# An antibody Fv against cytochrome b-c1 complex subunit 7

A methionine in one of the target's helices is the hub of this site, with three phenylalanines of the starting antibody gathered against it. The target is cytochrome b-c1 complex subunit 7 from Aculeata, possibly a single domain of it. All structures and binding effects here are computed, and only experiments could confirm them.

Target sequence: MFTVRKLAFELSGYNKYGVYTHDMIDYTDPVVREALRRLPKDMLDARNFRIIRAMQLNFLKTYLPREKWVTFEQDLEYRYLGQYIKEIEAERAEIQKFGCLNYSDTDWPADKPI

Starting Fv: VH: EVKLVESGGGLVKPGGSLKLSCAASGFSFMFSILSWVRQTPEKRLEWVVSIHFFGPAFYLDSVKGRFTVSRDNARNILYLQMTSLRSEDTAMYFCARVKYIGYNLYEVMDVWGAGTSVTVSS VL: DVLMTQTPLSLPVSLGDQASISCRSSQTLLDDDGDNYLDWFLQKPGQSPKLLIYKASNRYSGVPDRFSGSGSGTDFTLKISRVEAEDLGVYYCFQNYDLQQTFGGGTKLEIK

Computed backbone of the complex, before any changes:
């Protein structure tokens, strides 16, 4: 089980560019955008650096030195958006439970189903 | 709005080639996993291939070596180059976006296109 | 490859009835973290498949609460507590536990 998912992770190629799985989540998802907004600035800056570096490496068709590759175990331990996503999903569920049938427009979609 | 539109299907003879396209919009295409899934005339669904941002791709064993997936991140288009086509490849071909759900990053095919039809017949 | 077997192949119902669809896998879909890599899809006539249930029991966004999934390991069930006309179509189970992802053969829910 870990072996199959570890193999899929290593075949994805993310690890050779030094990015974590949470760097690659679709940032246009409203929950993810809010999670990124809540992220401490230093973590957000580090994330943005890793993404820019990965794009440059991919354009140049090269990899980081092997000692800088992200391991499957390191990726599992650095799911840094997880706590924020969990909190935001709980907040949306609470708003839906206690909110109006007709939600208002906000940066936060308080009146829309998830 | 997340949207996927397939095109390029048609009638082809066995041994022939065909290239399918899937135009995507409304999401971060570059950072997404994308899949091709086909539905046979008998209504069986078969996953065909998935491709990650950086590749490589993961193929259904029966199409490996005959089908090549690729992506054009500048134009937001997913391609499926099919060669050495067989009658068994006759199907409706869908593209699908794979989304991570929850903090555990479970992968689901949450948005599908309407499909493009491929018929392999002599 | 993981073989996915659905029963029944066809399930005629009256509106308002409960419906129950079975899916069995040839190997366990339960990972070490307790997650079952089993999804359910509905394909309505003339449409592409739509996700209903992920991880065996979690309803996807926008799916009515009359749909419920259960089971673990190799045996899974999708239940519809009160069938409505919009629920008619073909239901597929799907596993992505293995690198070769596979669907069940489908169960057609139809009016009888």
């Amino acid at each position: 089980m870990f072996t199959v998912r570890k193999l899929a992770f290593e075949l994805s190629g993310y690890n050779k560019y030094g990015v974590y799985t949470h760097d690659m989540i679709d940032y246009t998802d409203p929950v993810v955008r809010e999670a990124l907004r809540r992220l401490p600035k230093d973590m957000l800056d580090a994330r943005n650096f890793r993404i820019i570096r990965a794009m440059q490496l991919n354009f140049l068709k090269t990899y980081l030195p092997r000692e800088k590759w992200v391991t499957f175990e390191q990726d599992l331990e650095y799911r840094y958006l997880g706590q924020y996503i969990k909190e935001i999903e709980a907040e949306r569920a609470e708003i839906q439970k206690f909110g109006c049938l007709n939600y208002s427009d906000t940066d936060w979609p308080a009146d829309k189903p998830i | 709005e997340v949207k996927l539109v397939e095109s390029g299907g048609g009638l082809v003879k066995p041994g022939g080639s065909l290239k399918l396209s899937c135009a995507a919009s409304g999401f971060s295409f570059m950072f997404s996993i994308l899949s091709w899934v086909r539905q046979t005339p008998e209504k069986r669904l078969e996953w065909v291939v998935s491709i990650h941002f950086f590749g490589p791709a993961f193929y259904l064993d029966s199409v490996k070596g005959r089908f090549t997936v690729s992506r054009d991140n500048a134009r937001n288009i997913l391609y499926l180059q099919m060669t050495s086509l067989r009658s068994e490849d006759t199907a409706m071909y869908f593209c699908a976006r794979v989304k991570y759900i929850g903090y555990n990053l479970y992968e689901v095919m949450d948005v599908w296109g309407a499909g493009t039809s491929v018929t392999v017949s002599s | 490859d993981v073989l996915m077997t659905q029963t029944p192949l066809s399930l005629p119902v009256s509106l308002g009835d409960q419906a129950s669809i079975s899916c069995r896998s040839s190997q366990t879909l339960l990972d070490d973290d307790g997650d079952n890599y089993l999804d359910w899809f509905l394909q309505k006539p003339g449409q592409s498949p739509k996700l209903l249930i992920y991880k065996a029991s979690n309803r996807y966004s926008g799916v009515p609460d009359r749909f419920s999934g259960s089971g673990s390991g190799t045996d899974f069930t999708l239940k519809i507590s009160r069938v409505e006309a919009e629920d008619l179509g073909v239901y597929y189970c799907f596993q992505n536990y293995d690198l070769q992802q596979t669907f069940g053969g489908g169960t057609k829910l139809e009016i009888k």

Residues are numbered sequentially along each chain. The methionine is target Met24, and its partners are heavy-chain Phe31, Phe53 and Phe54. Heavy-chain Arg97 and Lys99 pair with target Asp26 and Asp29, while light-chain Asp31 and Asp33 pair with target Arg5. Each mutant is compared with the parent sequence, meaning the best design up to that point.

Mutant 1. Heavy-chain I33L with light-chain Y97F comes out behind in the prediction. In the parent sequence, these residues only graze target Tyr14 and Val4, respectively. The mutant cannot be placed reliably on the target, and such light contacts do not explain why moving a branch point and removing a hydroxyl should matter.

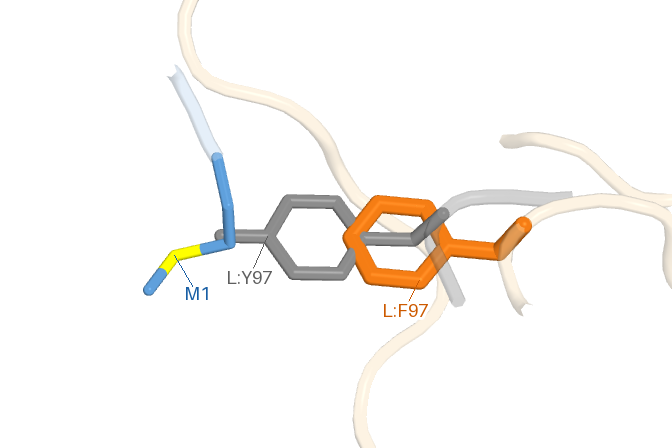
Light-chain Y97F near target Met1, with the old side chain gray, the new one orange and target residues blue. Each close-up shows one of several predicted models, with close polar atoms joined by dashes; the discussion ignores those that don't recur across predictions.

Mutant 2. Heavy-chain F53V with F54L is predicted to be neutral. Val53 keeps target Met24 but gives up Tyr14. Leu54 still lies against target Tyr14, Tyr17, Met24 and Ala54, losing Asn58. Two CDR-H1 contacts also disappear. This largely hydrophobic patch seems to tolerate smaller nonpolar side chains, but they offer no advantage, and the parent sequence stays.

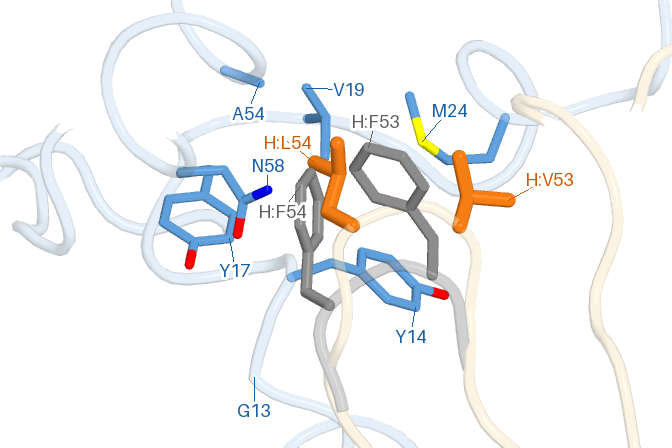
Heavy-chain F53V and F54L among target Tyr14, Tyr17, Met24, Ala54 and Asn58.

Mutant 3. With heavy-chain Y103L and light-chain L99F, predicted affinity decreases. Heavy-chain Tyr103 originally rests on target Gly82 and Lys86, and light-chain Leu99 on target Val4 and Ala8. No dependable binding geometry emerges for the mutant. Leucine may cover the helix surface less well than a flat ring, or phenylalanine may crowd the small residues opposite it.

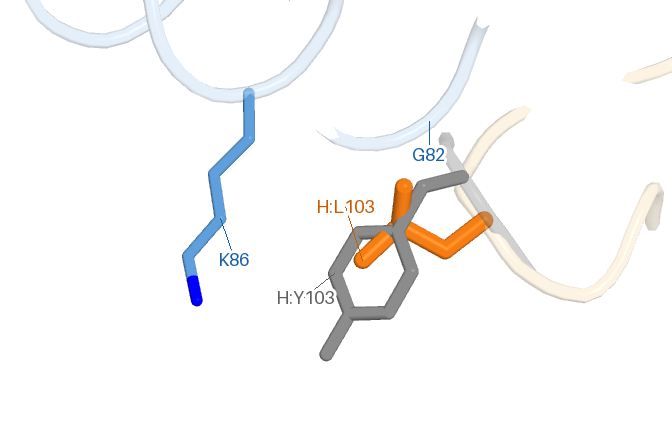
Heavy-chain Y103L beside target Gly82 and Lys86.

Mutant 4. Heavy-chain F54Y with G55Q is expected to reduce affinity. Phe54 normally nestles among target Tyr14, Tyr17, Met24, Ala54 and Asn58, while Gly55 skims target Ser12 and Gly13. The mutant's position is uncertain. A hydroxyl could be costly to bury here, or the loop may need glycine's small size and backbone freedom.

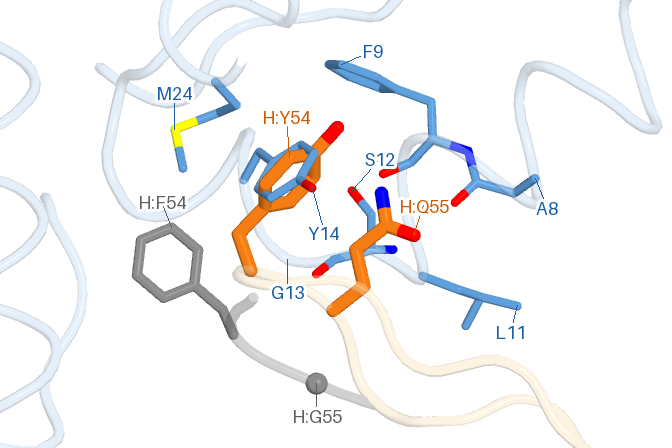
Heavy-chain F54Y and G55Q, laid onto the earlier design's pose, near target Ser12, Gly13, Tyr14 and Met24.

Mutant 5. For heavy-chain F53Y with F54K, the predicted effect is negative. Both original rings contact target Tyr14 and Met24, and their replacements yield no trustworthy model of the complex. Placing a charged lysine in this hydrophobic patch is a plausible cause, although the added hydroxyl at heavy-chain position 53 may contribute.

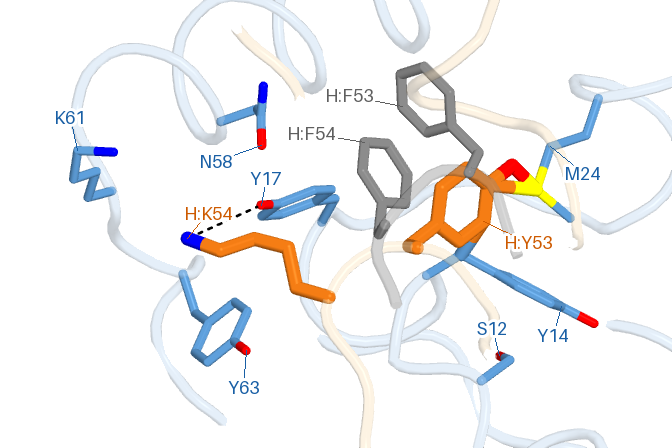
Heavy-chain F53Y and F54K with target Tyr14, Tyr17, Met24 and Asn58.

Mutant 6. Heavy-chain Y100F with light-chain D32G is predicted to be deleterious. In the parent sequence, heavy-chain Tyr100 leans on target Thr21 and Ile25, and light-chain Asp32 touches target Met1. The new contacts cannot be determined with confidence. One change removes a hydroxyl, and the other removes a charge and probably loosens CDR-L1, so either could be responsible.

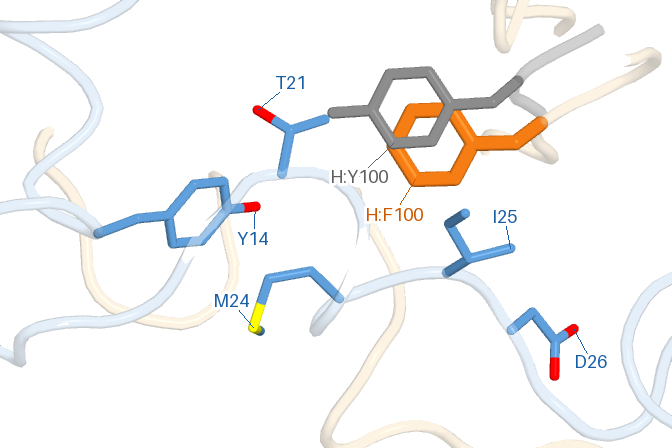
Heavy-chain Y100F near target Thr21, Met24, Ile25 and Asp26.

Mutant 7. Heavy-chain P56T with light-chain N96D comes out ahead in the prediction. Heavy-chain Pro56 sits against target Leu11 and Ser12. Threonine lets go of Leu11 but stays on Ser12 and hydrogen bonds to its backbone, which proline's side chain cannot do. Light-chain position 96, previously without a steady contact, now brings a negative charge to the edge of target Arg5. Either change could account for the gain, and both enter the parent sequence.

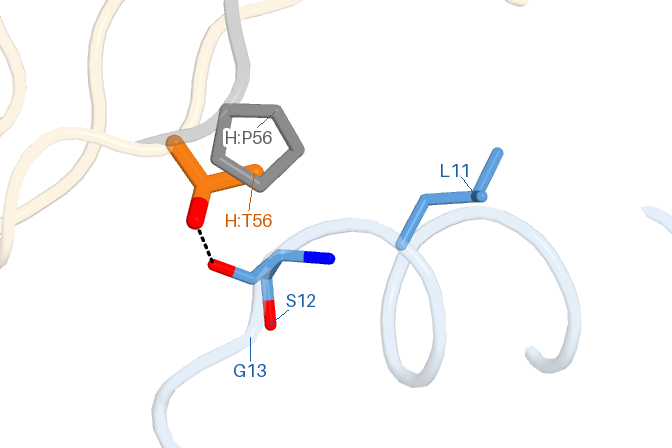
Heavy-chain P56T beside target Leu11, Ser12 and Gly13.

Mutant 8. Heavy-chain F58Y with G102K is expected to reduce affinity. Phe58 covers target Ala8, Leu11 and Ser12, whereas tyrosine retains only Leu11. Gly102 lies just within reach of target Ile85 and Glu89, and lysine rests against Glu89 without forming a salt bridge. The salt bridge from heavy-chain Arg97 to target Asp26 is lost, as is the contact of heavy-chain Phe53 with target Tyr14. These losses may outweigh the added contact.

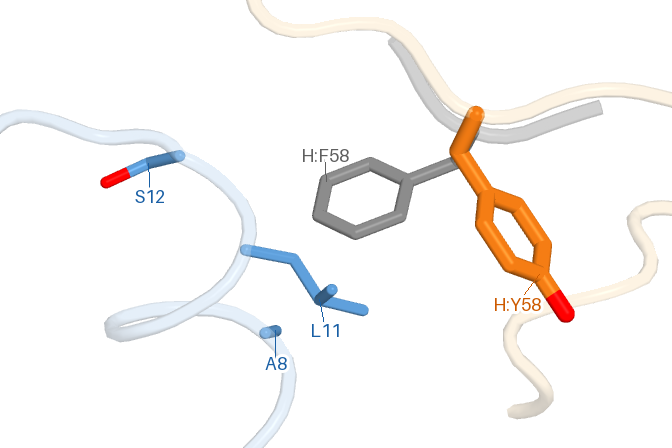
Heavy-chain F58Y facing target Ala8, Leu11 and Ser12.

Mutant 9. Heavy-chain S28R comes out behind in the prediction. Arginine keeps serine's contact with target Tyr27 and adds a hydrogen bond to it. Heavy-chain Lys99 also fits more closely against target Asp29, but heavy-chain Phe53 parts from target Tyr14. A hydrogen bond from a long, flexible side chain may be too little compensation for disturbing the central packing.

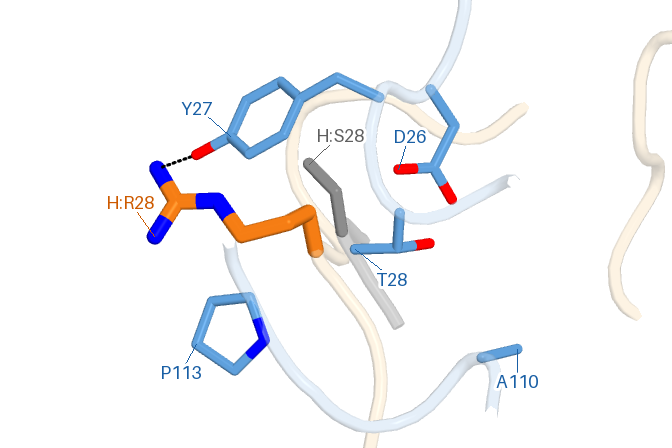
Heavy-chain S28R near target Asp26, Tyr27 and Thr28.

Mutant 10. With heavy-chain F31L and T56V, predicted affinity decreases sharply. Phe31 spans target Met24, Ile25, Asp26, Tyr27 and Ile51, a surface that leucine probably cannot fill. Valine resembles threonine in shape but lacks a hydroxyl to offer the backbone of target Ser12. The mutant has no reliable modelled placement, and the cost cannot be divided between the changes.

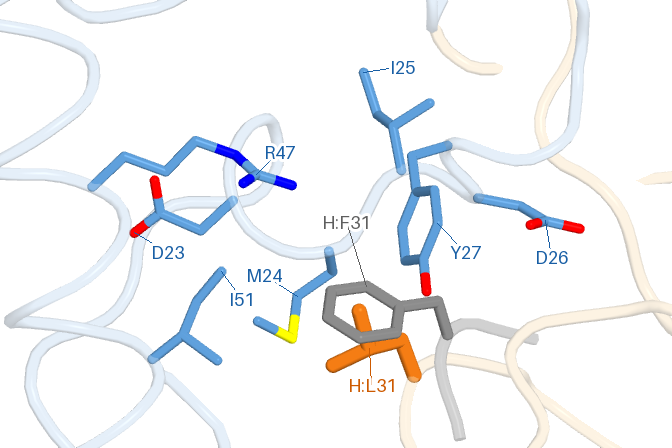
Heavy-chain F31L with target Met24, Ile25, Asp26, Tyr27 and Ile51.

Mutant 11. Heavy-chain H52E is predicted to be neutral. Glutamate rests against target Ser12 just as histidine does, suggesting that this contact needs no ring and tolerates a charge. The parent sequence keeps histidine.

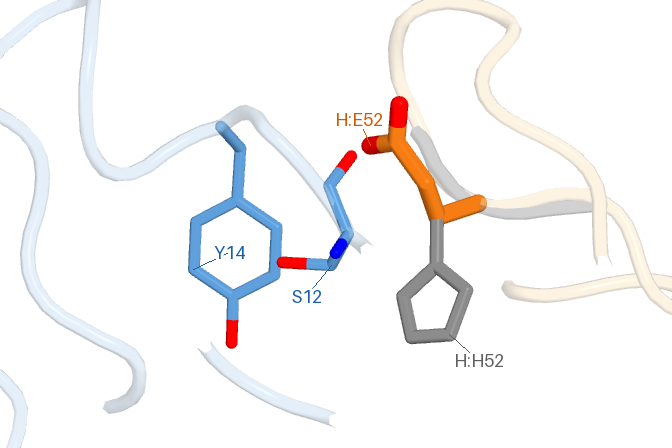
Heavy-chain H52E beside target Ser12 and Tyr14.

Mutant 12. The predicted effect of heavy-chain S28T with F31L is strongly negative. Ser28 ordinarily touches target Tyr27, next to the broad footprint of Phe31, and the mutant again lacks a convincing docked arrangement. Two large setbacks now share F31L. That points to the missing ring as the likely cause, although this change is never tested alone.

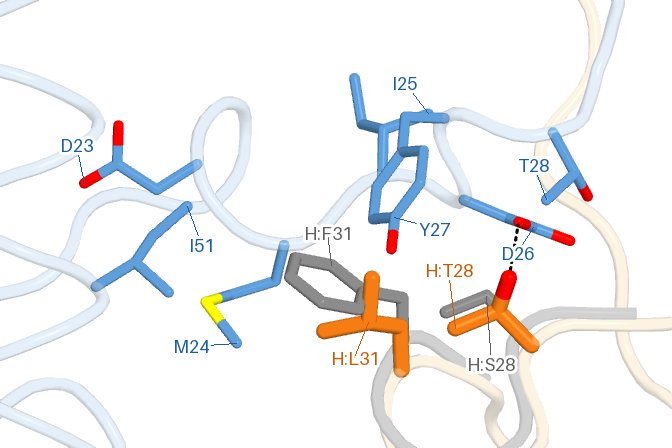
Heavy-chain S28T and F31L near target Met24, Tyr27 and Ile51.

Mutant 13. Heavy-chain F54L with N104K is predicted to be deleterious. Leu54 holds target Tyr14, Tyr17 and Asn58 but loses Met24 and Ala54. Neither residue at heavy-chain position 104 steadily touches the target. Heavy-chain Ser28, Phe53 and Tyr100 each shed a contact too. Since F54L is tolerated in mutant 2, its effect may depend on its surroundings, or the lysine may unsettle CDR-H3.

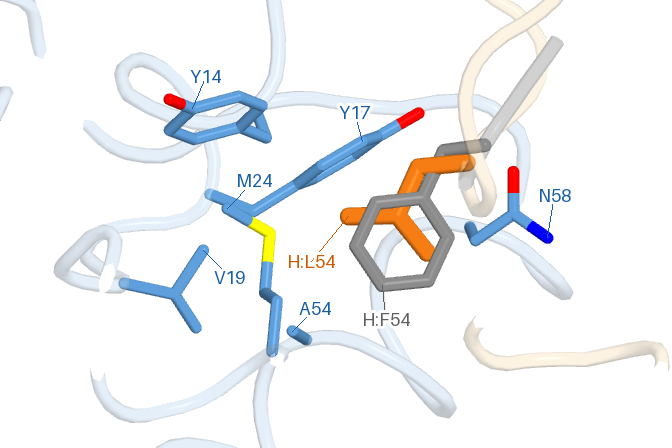
Heavy-chain F54L among target Tyr14, Tyr17, Met24, Ala54 and Asn58.

Mutant 14. Light-chain D35L is expected to enhance affinity greatly. The contacts do not explain it: neither side chain steadily touches the target, and light-chain Asp31 and Tyr97 both lose contact with target Met1. Removing one charge from an aspartate-rich loop may ease internal repulsion and help CDR-L1 hold a suitable shape. The change joins the parent sequence.

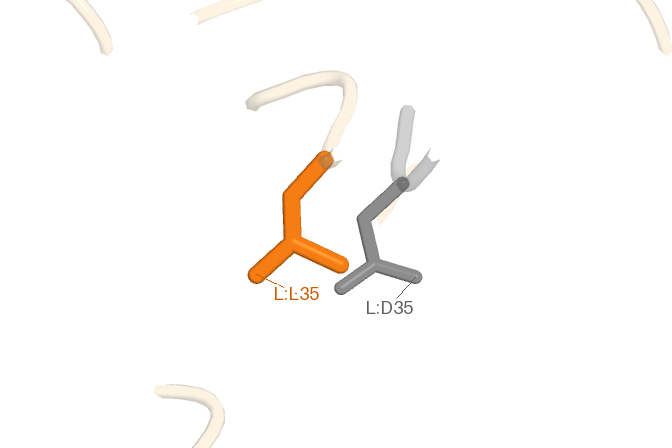
Light-chain D35L, with no target residue close enough to be drawn.

Mutant 15. With heavy-chain H52E and F53W, predicted affinity increases. Position 52 goes from resting on target Ser12 to merely brushing Ser12 and Tyr14. Trp53 keeps phenylalanine's contacts with target Tyr14 and Met24 and adds a hydrogen bond to the Met24 backbone, presumably through its indole NH. H52E alone is neutral in an earlier parent sequence, so tryptophan is the likelier source of the gain. Both changes are kept.

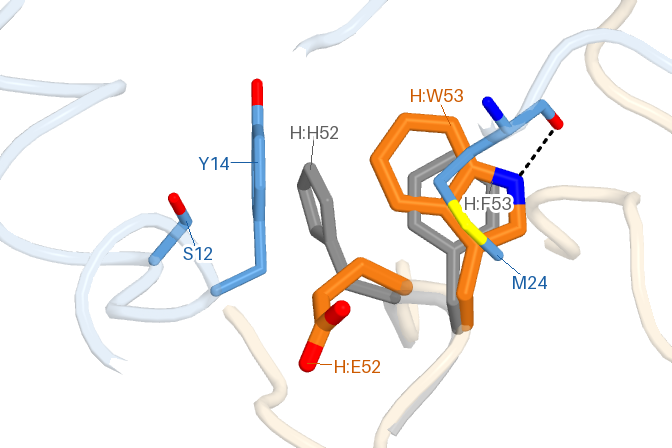
Heavy-chain H52E and F53W with target Ser12, Tyr14 and Met24.

Mutant 15 is the best design overall, carrying heavy-chain H52E, F53W and P56T and light-chain D35L and N96D. It comes out far ahead of the starting Fv in the prediction, and its interface is modelled with confidence.

Final Fv: VH: EVKLVESGGGLVKPGGSLKLSCAASGFSFMFSILSWVRQTPEKRLEWVVSIEWFGTAFYLDSVKGRFTVSRDNARNILYLQMTSLRSEDTAMYFCARVKYIGYNLYEVMDVWGAGTSVTVSS VL: DVLMTQTPLSLPVSLGDQASISCRSSQTLLDDDGLNYLDWFLQKPGQSPKLLIYKASNRYSGVPDRFSGSGSGTDFTLKISRVEAEDLGVYYCFQDYDLQQTFGGGTKLEIK

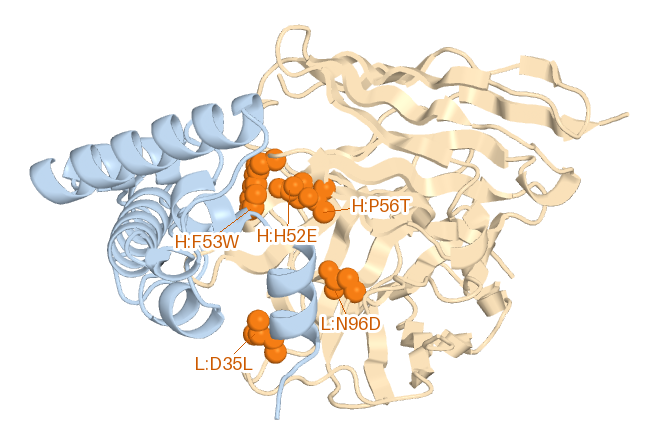
The whole final complex, with the target pale blue, the binder pale orange and side chains that differ from the start as orange spheres.

The predictions favor an aromatic cluster around target Met24: heavy-chain Phe31 reaching toward target Tyr27 and Ile51, Trp53 against target Tyr14, and Phe54 between target Tyr14, Tyr17 and Ala54. They also favor hydrogen bonds to the target backbone, from heavy-chain Trp53 to Met24 and from the small, polar heavy-chain Thr56 to Ser12.

Around this core, the preferred design sets heavy-chain Phe58 on target Leu11, Tyr100 on target Ile25 and Tyr103 on target Ile85 and Lys86, with light-chain Leu99 on target Val4, Leu7 and Ala8. Opposite charges pair heavy-chain Lys99 with target Asp29 and light-chain Asp31 with target Arg5. Just outside the interface, leucine is strongly favored over aspartate at light-chain position 35.

The predictions argue against arginine at heavy-chain position 28. Less certainly, because the evidence comes from paired changes, they discourage shrinking heavy-chain Phe31 or putting a hydroxyl or positive charge at heavy-chain position 54.